# A helical minibinder against an actinomycete polyketide cyclase family protein

The starting design was a 63-residue minibinder that laid two helices against a largely helical surface of its target, a polyketide cyclase / dehydrase and lipid transport protein from Actinomycetes. All structures and binding changes were a model's predictions, not measurements.

Target sequence: MPTLLETTMPVYHFSERHSRVLSAEPSLVWDALTGLTLDQLTIAKPLVILRHLGRRDTVTSRPLFTDGPITIIEVQAPRYALGASIARPWQRTPSRVEVSSLEEFAAFDEPGWVKYLTDFHLRGRATGAVLSTETRGYSTDRLTRRKFALYWTAIHAGSAIIRRDMLATVDRISRREQGWRPTPARADSLM

Starting binder sequence: MAEFTEEDVEETARGQAPRLRALKKSDDPDDQAIYEIAKEVLEALFELFAPDFDEERLERILD

This is the structural model for those sequences.
Amino acid sequence: MPTLLETTMPVYHFSERHSRVLSAEPSLVWDALTGLTLDQLTIAKPLVILRHLGRRDTVTSRPLFTDGPITIIEVQAPRYALGASIARPWQRTPSRVEVSSLEEFAAFDEPGWVKYLTDFHLRGRATGAVLSTETRGYSTDRLTRRKFALYWTAIHAGSAIIRRDMLATVDRISRREQGWRPTPARADSLM
Amino acid sequence: MAEFTEEDVEETARGQAPRLRALKKSDDPDDQAIYEIAKEVLEALFELFAPDFDEERLERILD
């Protein structure tokens, strides 16, 4: 069955996808994901802060899901969340189009913009879960597509580091909440 | 993450350099903005993975 991201944006100009197998119960993984803050990232925090330095009021202690760079517009807890944004991300004070619904996002076609979708998809396993995240982007005209391709080439490695650090951090937090913790006497009993 | 290294950062910067030089020379304000973001991201990557990094090292690669 296709995701809301795939249904809404079947044609895209760029995509990024990451996944991780996690050992904790899916509900704990979901709680860790939706409560994740920038302060909890171990490696990627400087990259995220630097990428947003034009906005010196970035709050690092609030959940990224509610106060992050992309607006979460659809949630099917505890399995799926979809965020959307319409912007020119290379601009120092990024221009944005306000989007209040998925239908409004899908209908938007004014030239000069990049439309993004980012989702988080949690699937349960016999033990643990798989958490994946996908971002798709679509540029509303040819010139914007060229500019975004240059932008993406520049930031791709940093974006990948951020996404992988997010998933690893969710893994760490959810394992801690389940009561599992590495010790000499109990190391790897669940792994 | 654990496998991304200083050499990877330098290779990334060298691979991007021709495009970044073209963006720096452009009169388009959007191209200038893309250049600045790319430089900032590369600086952050160097700071994370290259303990002896200075800004002149990156500027030499981009010139």

The binder's second helix supplied most of the interface. Its Asp30, Ala33, Ile34 and Ile37 gathered around target Trp90, while binder Asp28 and Asp30 paired with target Lys147. Farther along, binder Leu45 and Leu48 met target Leu47, and binder Phe49 and Phe4 shared target Ile161. The first helix set Gln16 and Arg19 against the target helix bearing Leu150, Thr153 and Ala154.

## The polar contacts and their nonpolar neighbours

Once Asp30→Phe, Glu40→Leu and Ala44→Gln were introduced, the predicted interaction weakened. Binder Asp30 had made a hydrogen bond to target Trp90 and a salt bridge to target Lys147, neither possible for phenylalanine. The variant could not be placed reliably, however, and no single edit could be blamed.

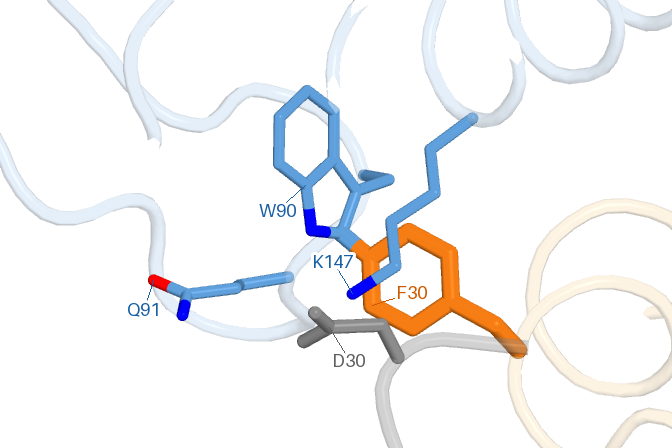
Asp30→Phe beside target Trp90, Gln91 and Lys147, with the old side chain gray, the new one orange and target residues blue. Only one of the repeated predictions is pictured each time, with dashes for its possible hydrogen bonds; the description keeps to bonds found in a majority of the models.

The Asp31→Asn variant, modelled with the target, seemed no different in affinity from the starting design. Removing the charge broke a salt bridge to target Arg146, which suggested that this pairing contributed little.

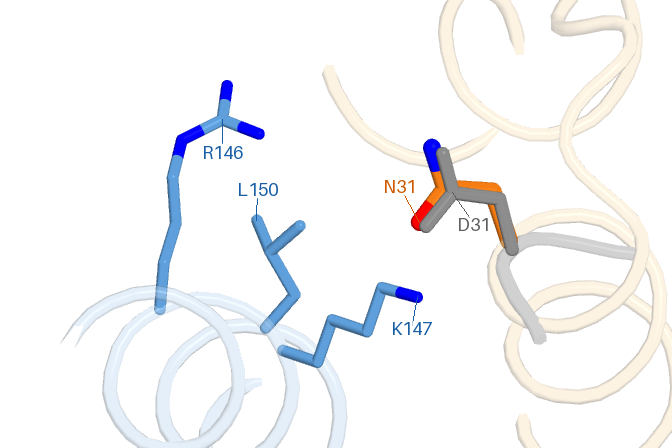
Asp31→Asn near target Arg146, Lys147 and Leu150.

The binder with Gln16→Asn was expected to bind about as avidly as the current lead. The shorter amide gave up hydrogen bonds to the backbone of target Thr153 and Ala154, apparently at little cost.

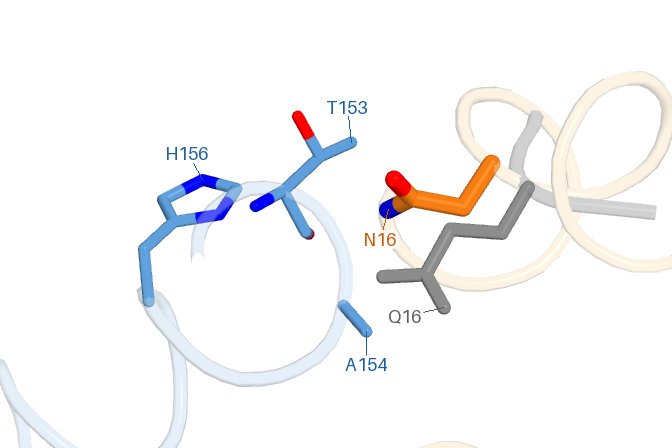
Gln16→Asn near target Thr153, Ala154 and His156.

With Asp31→Thr and Leu45→Ala, predicted binding went down, and no dependable pose emerged. Since the charge of binder Asp31 had seemed dispensable, trimming Leu45 away from target Leu47 was a plausible cause, although threonine also suits helices poorly. The starting design remained the current lead.

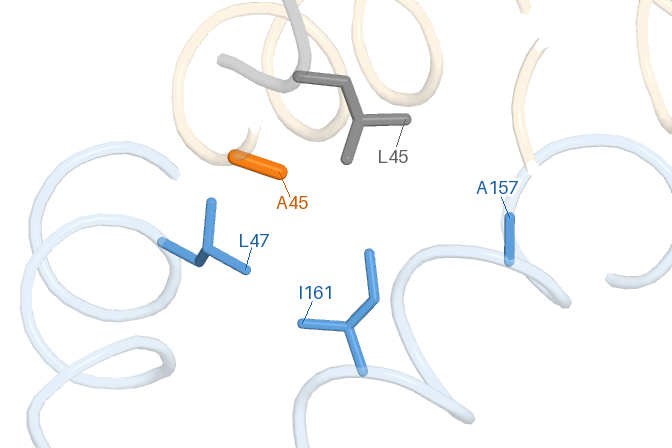
Leu45→Ala with target Leu47, Ala157 and Ile161.

## The target's Trp90 loop

The variant carrying Met1→Ser and Ala33→Asn was predicted to bind more tightly and became the current lead. Binder position 33 exchanged packing on target Trp90 for a hydrogen bond to target Arg92, while binder Gln16 lost its bond to target Ala154. Position 1 made no lasting contact, so Asn33 was the likelier contributor, though it was not tested alone.

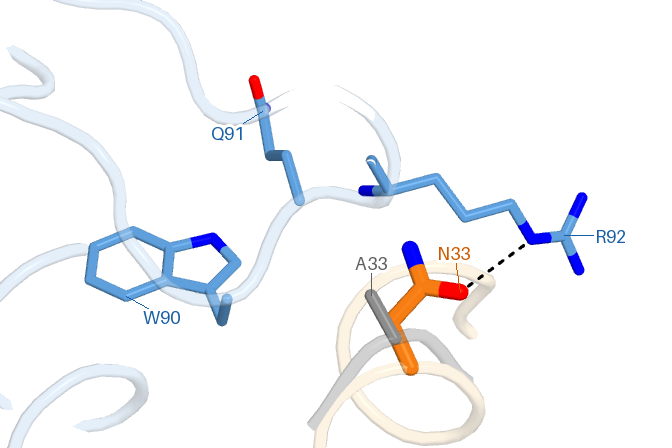
Ala33→Asn beside target Trp90, Gln91 and Arg92.

The next step, Asp30→Glu, was flagged as a predicted affinity loss and was not kept. Glutamate hydrogen-bonded to target Trp90 and Gln91 but lost the salt bridge to target Lys147, which paired with binder Asp31 instead. The shorter aspartate seemingly fitted better between the tryptophan and the lysine.

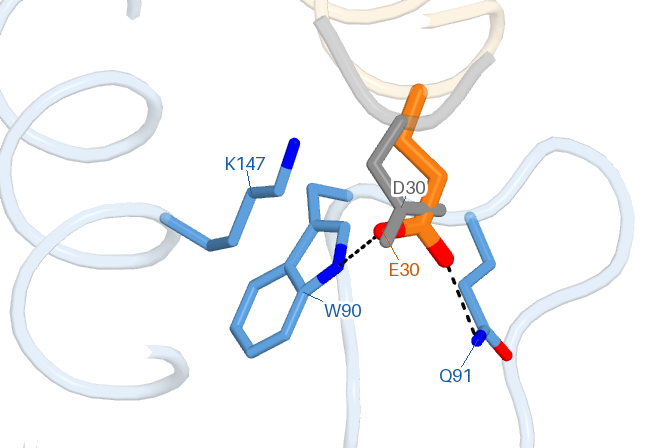
Asp30→Glu beside target Trp90, Gln91 and Lys147.

## The helical surfaces around target Leu47 and Leu150

Once Ser1→Leu, Ala38→Gly and Ala44→Val were introduced, the modelled interaction strengthened, and all three were carried forward. Binder Ala44 had only grazed the target, whereas valine rested on target Pro46 and Leu47, plausibly filling a nonpolar gap. Binder Gly38 eased contact with target Ala154, and Leu1 had no stable partner. Their contributions were not separated.

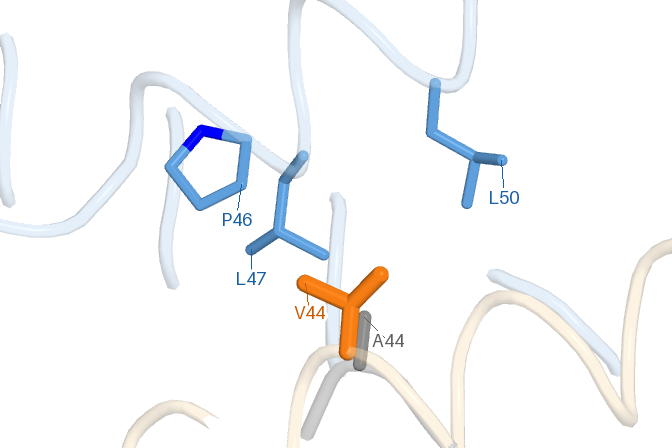
Ala44→Val with target Pro46, Leu47 and Leu50.

The Arg19→Met variant, modelled in the complex, seemed a stronger binder and became the current lead. Methionine gave up a hydrogen bond to target Thr153 but kept the packing on target Leu150 and Thr153 and extended it to Ala154. A flexible, uncharged chain probably suited this mostly nonpolar patch.

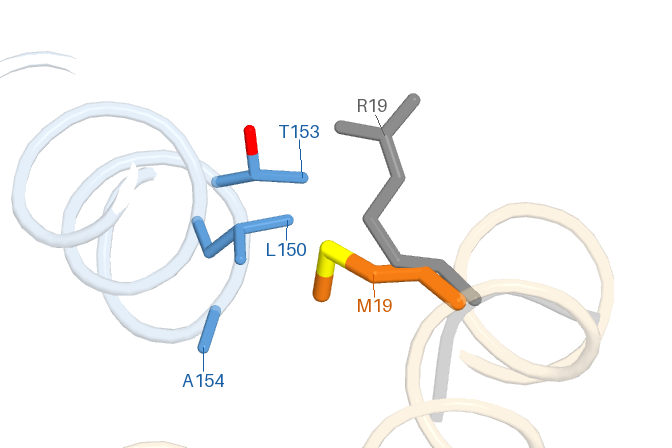
Arg19→Met against target Leu150, Thr153 and Ala154.

The binder with Asp30→Tyr, Asp31→Gln, Ile34→Leu and Val41→Tyr was expected to bind far less avidly than the current lead. Binder Tyr41 reached target Arg51 and Ile155, among others, but Leu34 no longer touched target Trp90, and target Lys147 lost its salt bridges to binder positions 28 and 30. The added bulk may have displaced better-matched contacts.

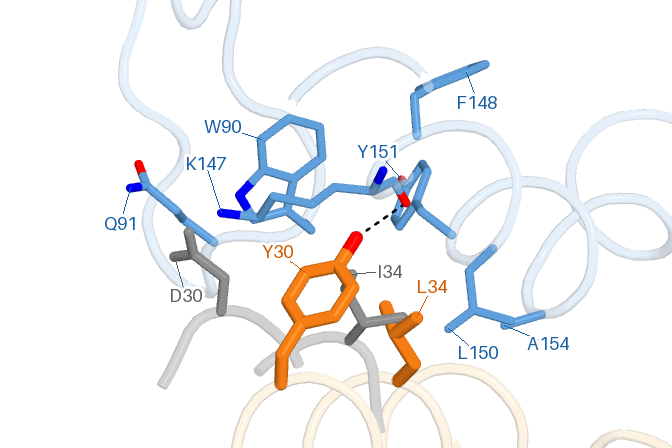
Ile34→Leu and Asp30→Tyr with target residues including Trp90, Lys147, Leu150 and Tyr151.

With Met19→Tyr, Asn33→Leu, Ile34→Met and Leu45→Trp, computed binding fell sharply, and the current lead stood. The edits disturbed residues facing target Leu150, Arg92, Trp90 and Leu47 at once. Crowding was conceivable, but without a trustworthy pose the contacts could not explain the loss.

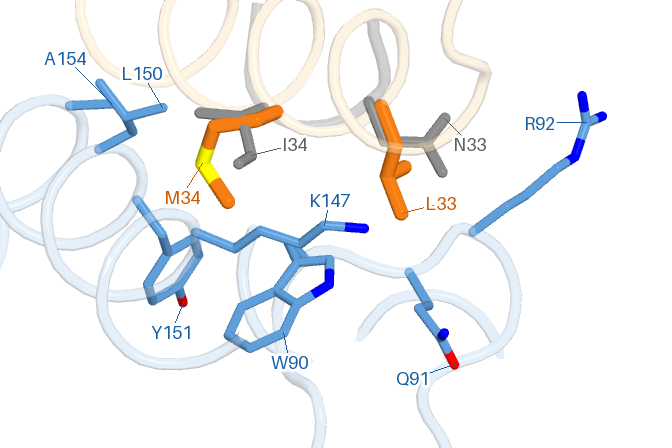
Ile34→Met and Asn33→Leu, laid onto the earlier design's pose, near target Trp90, Arg92, Leu150 and Tyr151.

## The ends and edges of the interface

The variant combining Pro29→Glu, Asp31→Leu, Glu40→Asp and Leu48→Ile was predicted to bind more tightly and became the current lead. Binder Ile48 covered target Leu47 as well as Pro46, and binder Asp30 regained its hydrogen bond to target Trp90. The other edited positions scarcely changed their contacts. A better fit at either end of the helix could have accounted for the gain.

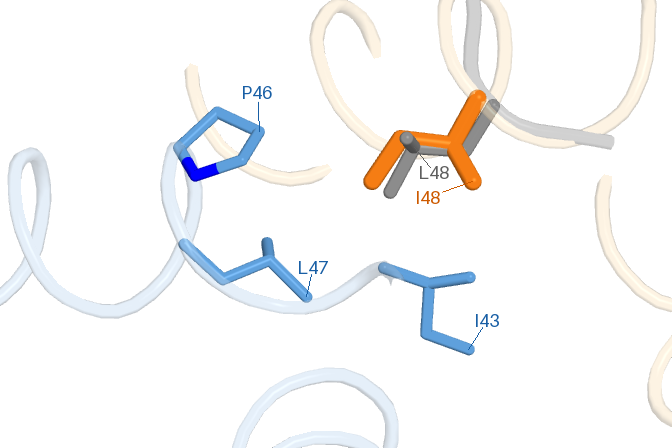
Leu48→Ile with target Ile43, Pro46 and Leu47.

Asp28→Pro with Phe49→Gln was flagged as a large predicted affinity loss, and the binder's placement became uncertain. Proline could not replace the salt bridge to target Lys147, and glutamine was a polar substitute for a ring lying on target Ile43 and Ile161. Either edit might have been responsible, and neither was kept.

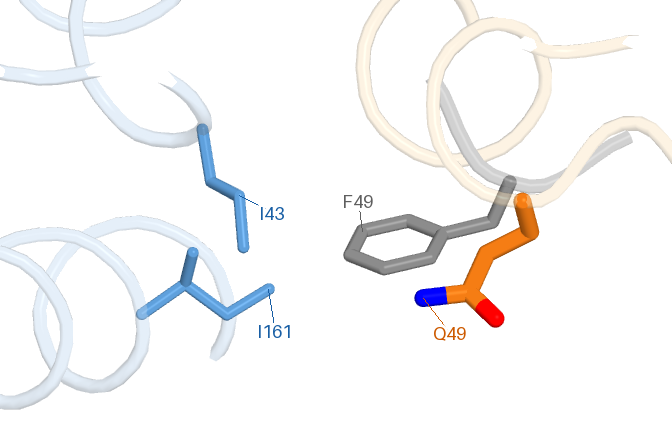
Phe49→Gln with target Ile43 and Ile161.

Once Ala2→Glu and Gln16→Leu were introduced, the predicted interaction persisted essentially unaltered, so the current lead stayed. Binder Leu16 traded a hydrogen bond to the backbone of target Thr153 for packing on target Ala154, perhaps an even exchange. Position 2 lost only a glancing contact with target Arg164.

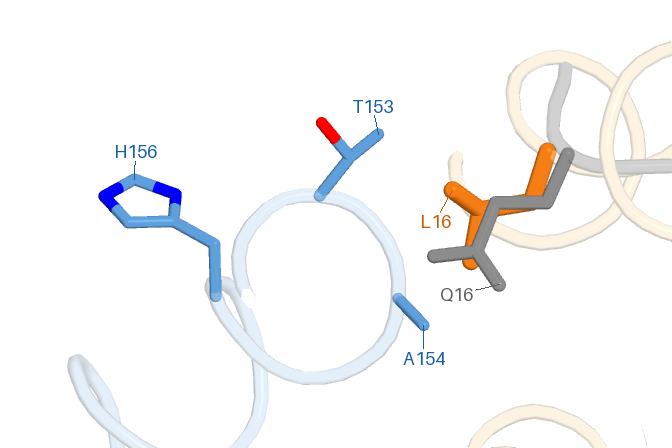
Gln16→Leu near target Thr153, Ala154 and His156.

The modelled Glu43→Leu variant seemed no different as a binder and was not retained. Neither side chain engaged the target consistently, which probably explained the indifference.

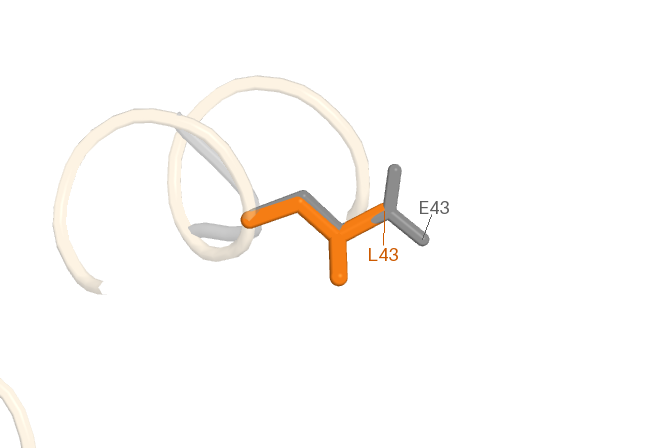
Glu43→Leu, with no target residue close enough to be drawn.

## The middle of the second helix and its surroundings

The binder with Gly38→Ser was expected to bind less avidly than the current lead and was set aside. Serine pressed on target Ala154, and binder Leu1 gained contact with target Asp165. The helices may have approached too closely at position 38 to accommodate a polar side chain comfortably.

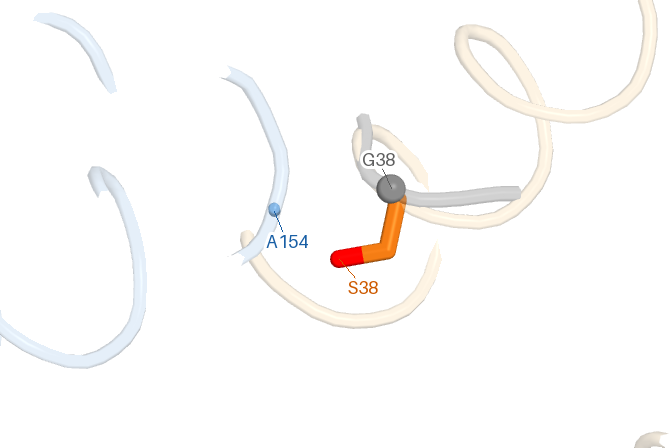
Gly38→Ser opposite target Ala154.

With Phe4→Arg, Asp30→Ser, Asn33→Val and Val41→Leu, predicted binding went down. Binder Val33 and Leu41 broadened their packing, but Arg4 left target Ile161, the salt bridges to target Lys147 vanished, and binder Ile37 slipped off target Trp90. These losses presumably outweighed the additions, and the edits were dropped.

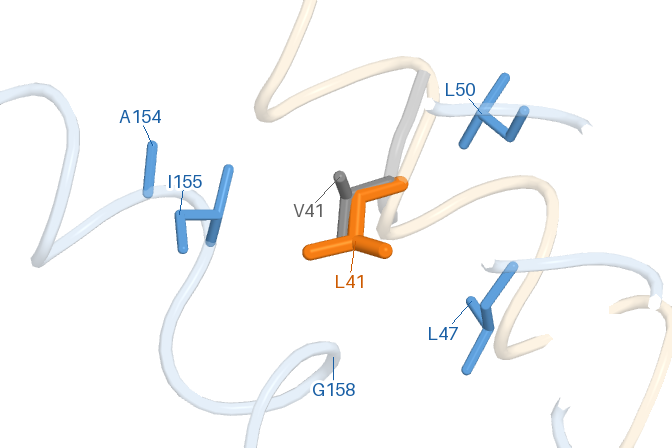
Val41→Leu among target Leu47, Leu50, Ala154, Ile155 and Gly158.

The variant with Met19→Tyr, Asp40→Val and Ile48→Leu was predicted to bind far less tightly than the current lead. Binder Tyr19 added a hydrogen bond to the backbone of target Leu150, and Val40 still met target Leu50. However, binder Leu48 shifted to target Ile43, Leu45 left target Leu47, and Phe49 left target Ile161, suggesting that the nonpolar end had loosened. None of the edits was kept.

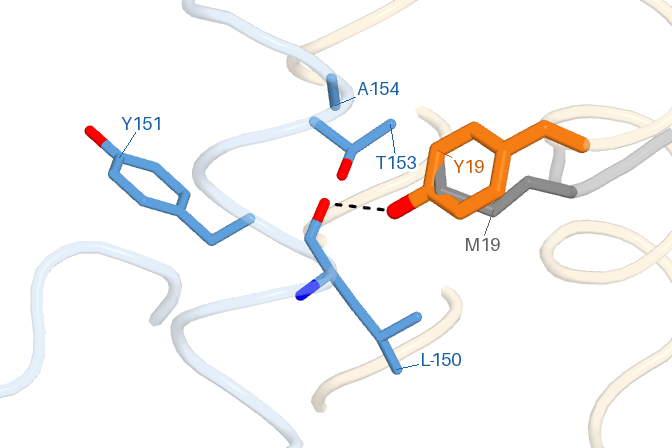
Met19→Tyr against target Leu150, Tyr151, Thr153 and Ala154.

The step combining Phe4→Tyr, Asp30→His and Ile37→Glu was flagged as a large predicted affinity loss and yielded no reliable pose. Binder Ile37 had lain against target Trp90 and Tyr151, where a carboxylate would probably be costly to bury. Losing the acid at position 30, or adding a hydroxyl near target Ile161, could also have contributed.

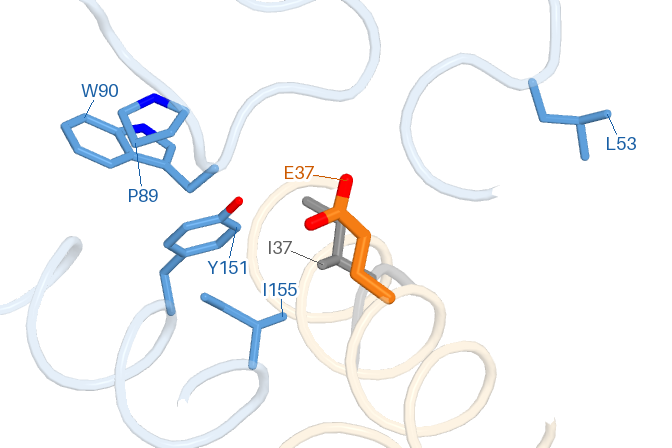
Ile37→Glu among target Leu53, Pro89, Trp90, Tyr151 and Ile155.

## The interface as a whole

The best design came from the step that introduced Pro29→Glu, Asp31→Leu, Glu40→Asp and Leu48→Ile, and it inherited Leu1, Met19, Asn33, Gly38 and Val44. It was predicted to bind far better than the starting design, with a confidently modelled interface.

Final binder sequence: LAEFTEEDVEETARGQAPMLRALKKSDDEDLQNIYEIGKDVLEVLFEIFAPDFDEERLERILD

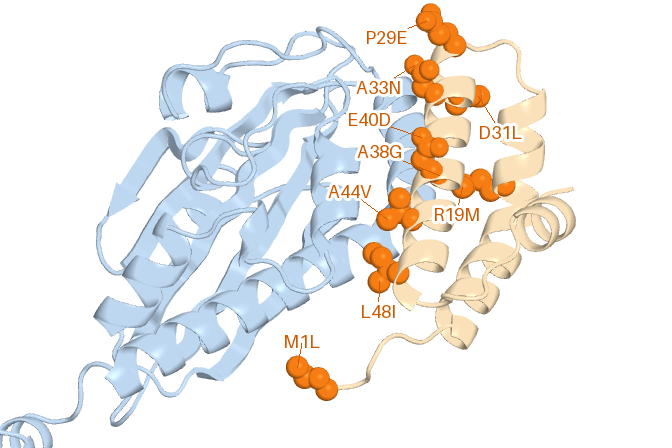
The final complex, with the target pale blue, the binder pale orange and side chains that differ from the start shown as orange spheres.

The predictions favored an acidic anchor beside a long nonpolar stripe. Binder Asp28 and Asp30 held target Lys147, and even glutamate was a poorer choice at position 30. Binder Ile34 and Ile37 covered target Trp90 and Tyr151, with Asn33 bonding to the adjoining loop. Binder Val44, Leu45 and Ile48 covered the patch around target Pro46 and Leu47, while Phe4 and Phe49 met target Ile161. Support for most of these came only from combined edits, whereas single edits favored methionine over arginine at binder position 19 and glycine over serine at 38.

Binder positions 16, 31 and 43 tolerated some change. The predictions argued against removing the anchoring acids, making the nonpolar stripe polar, or placing large aromatics at positions 19, 41 and 45, although those edits were seen only in combination.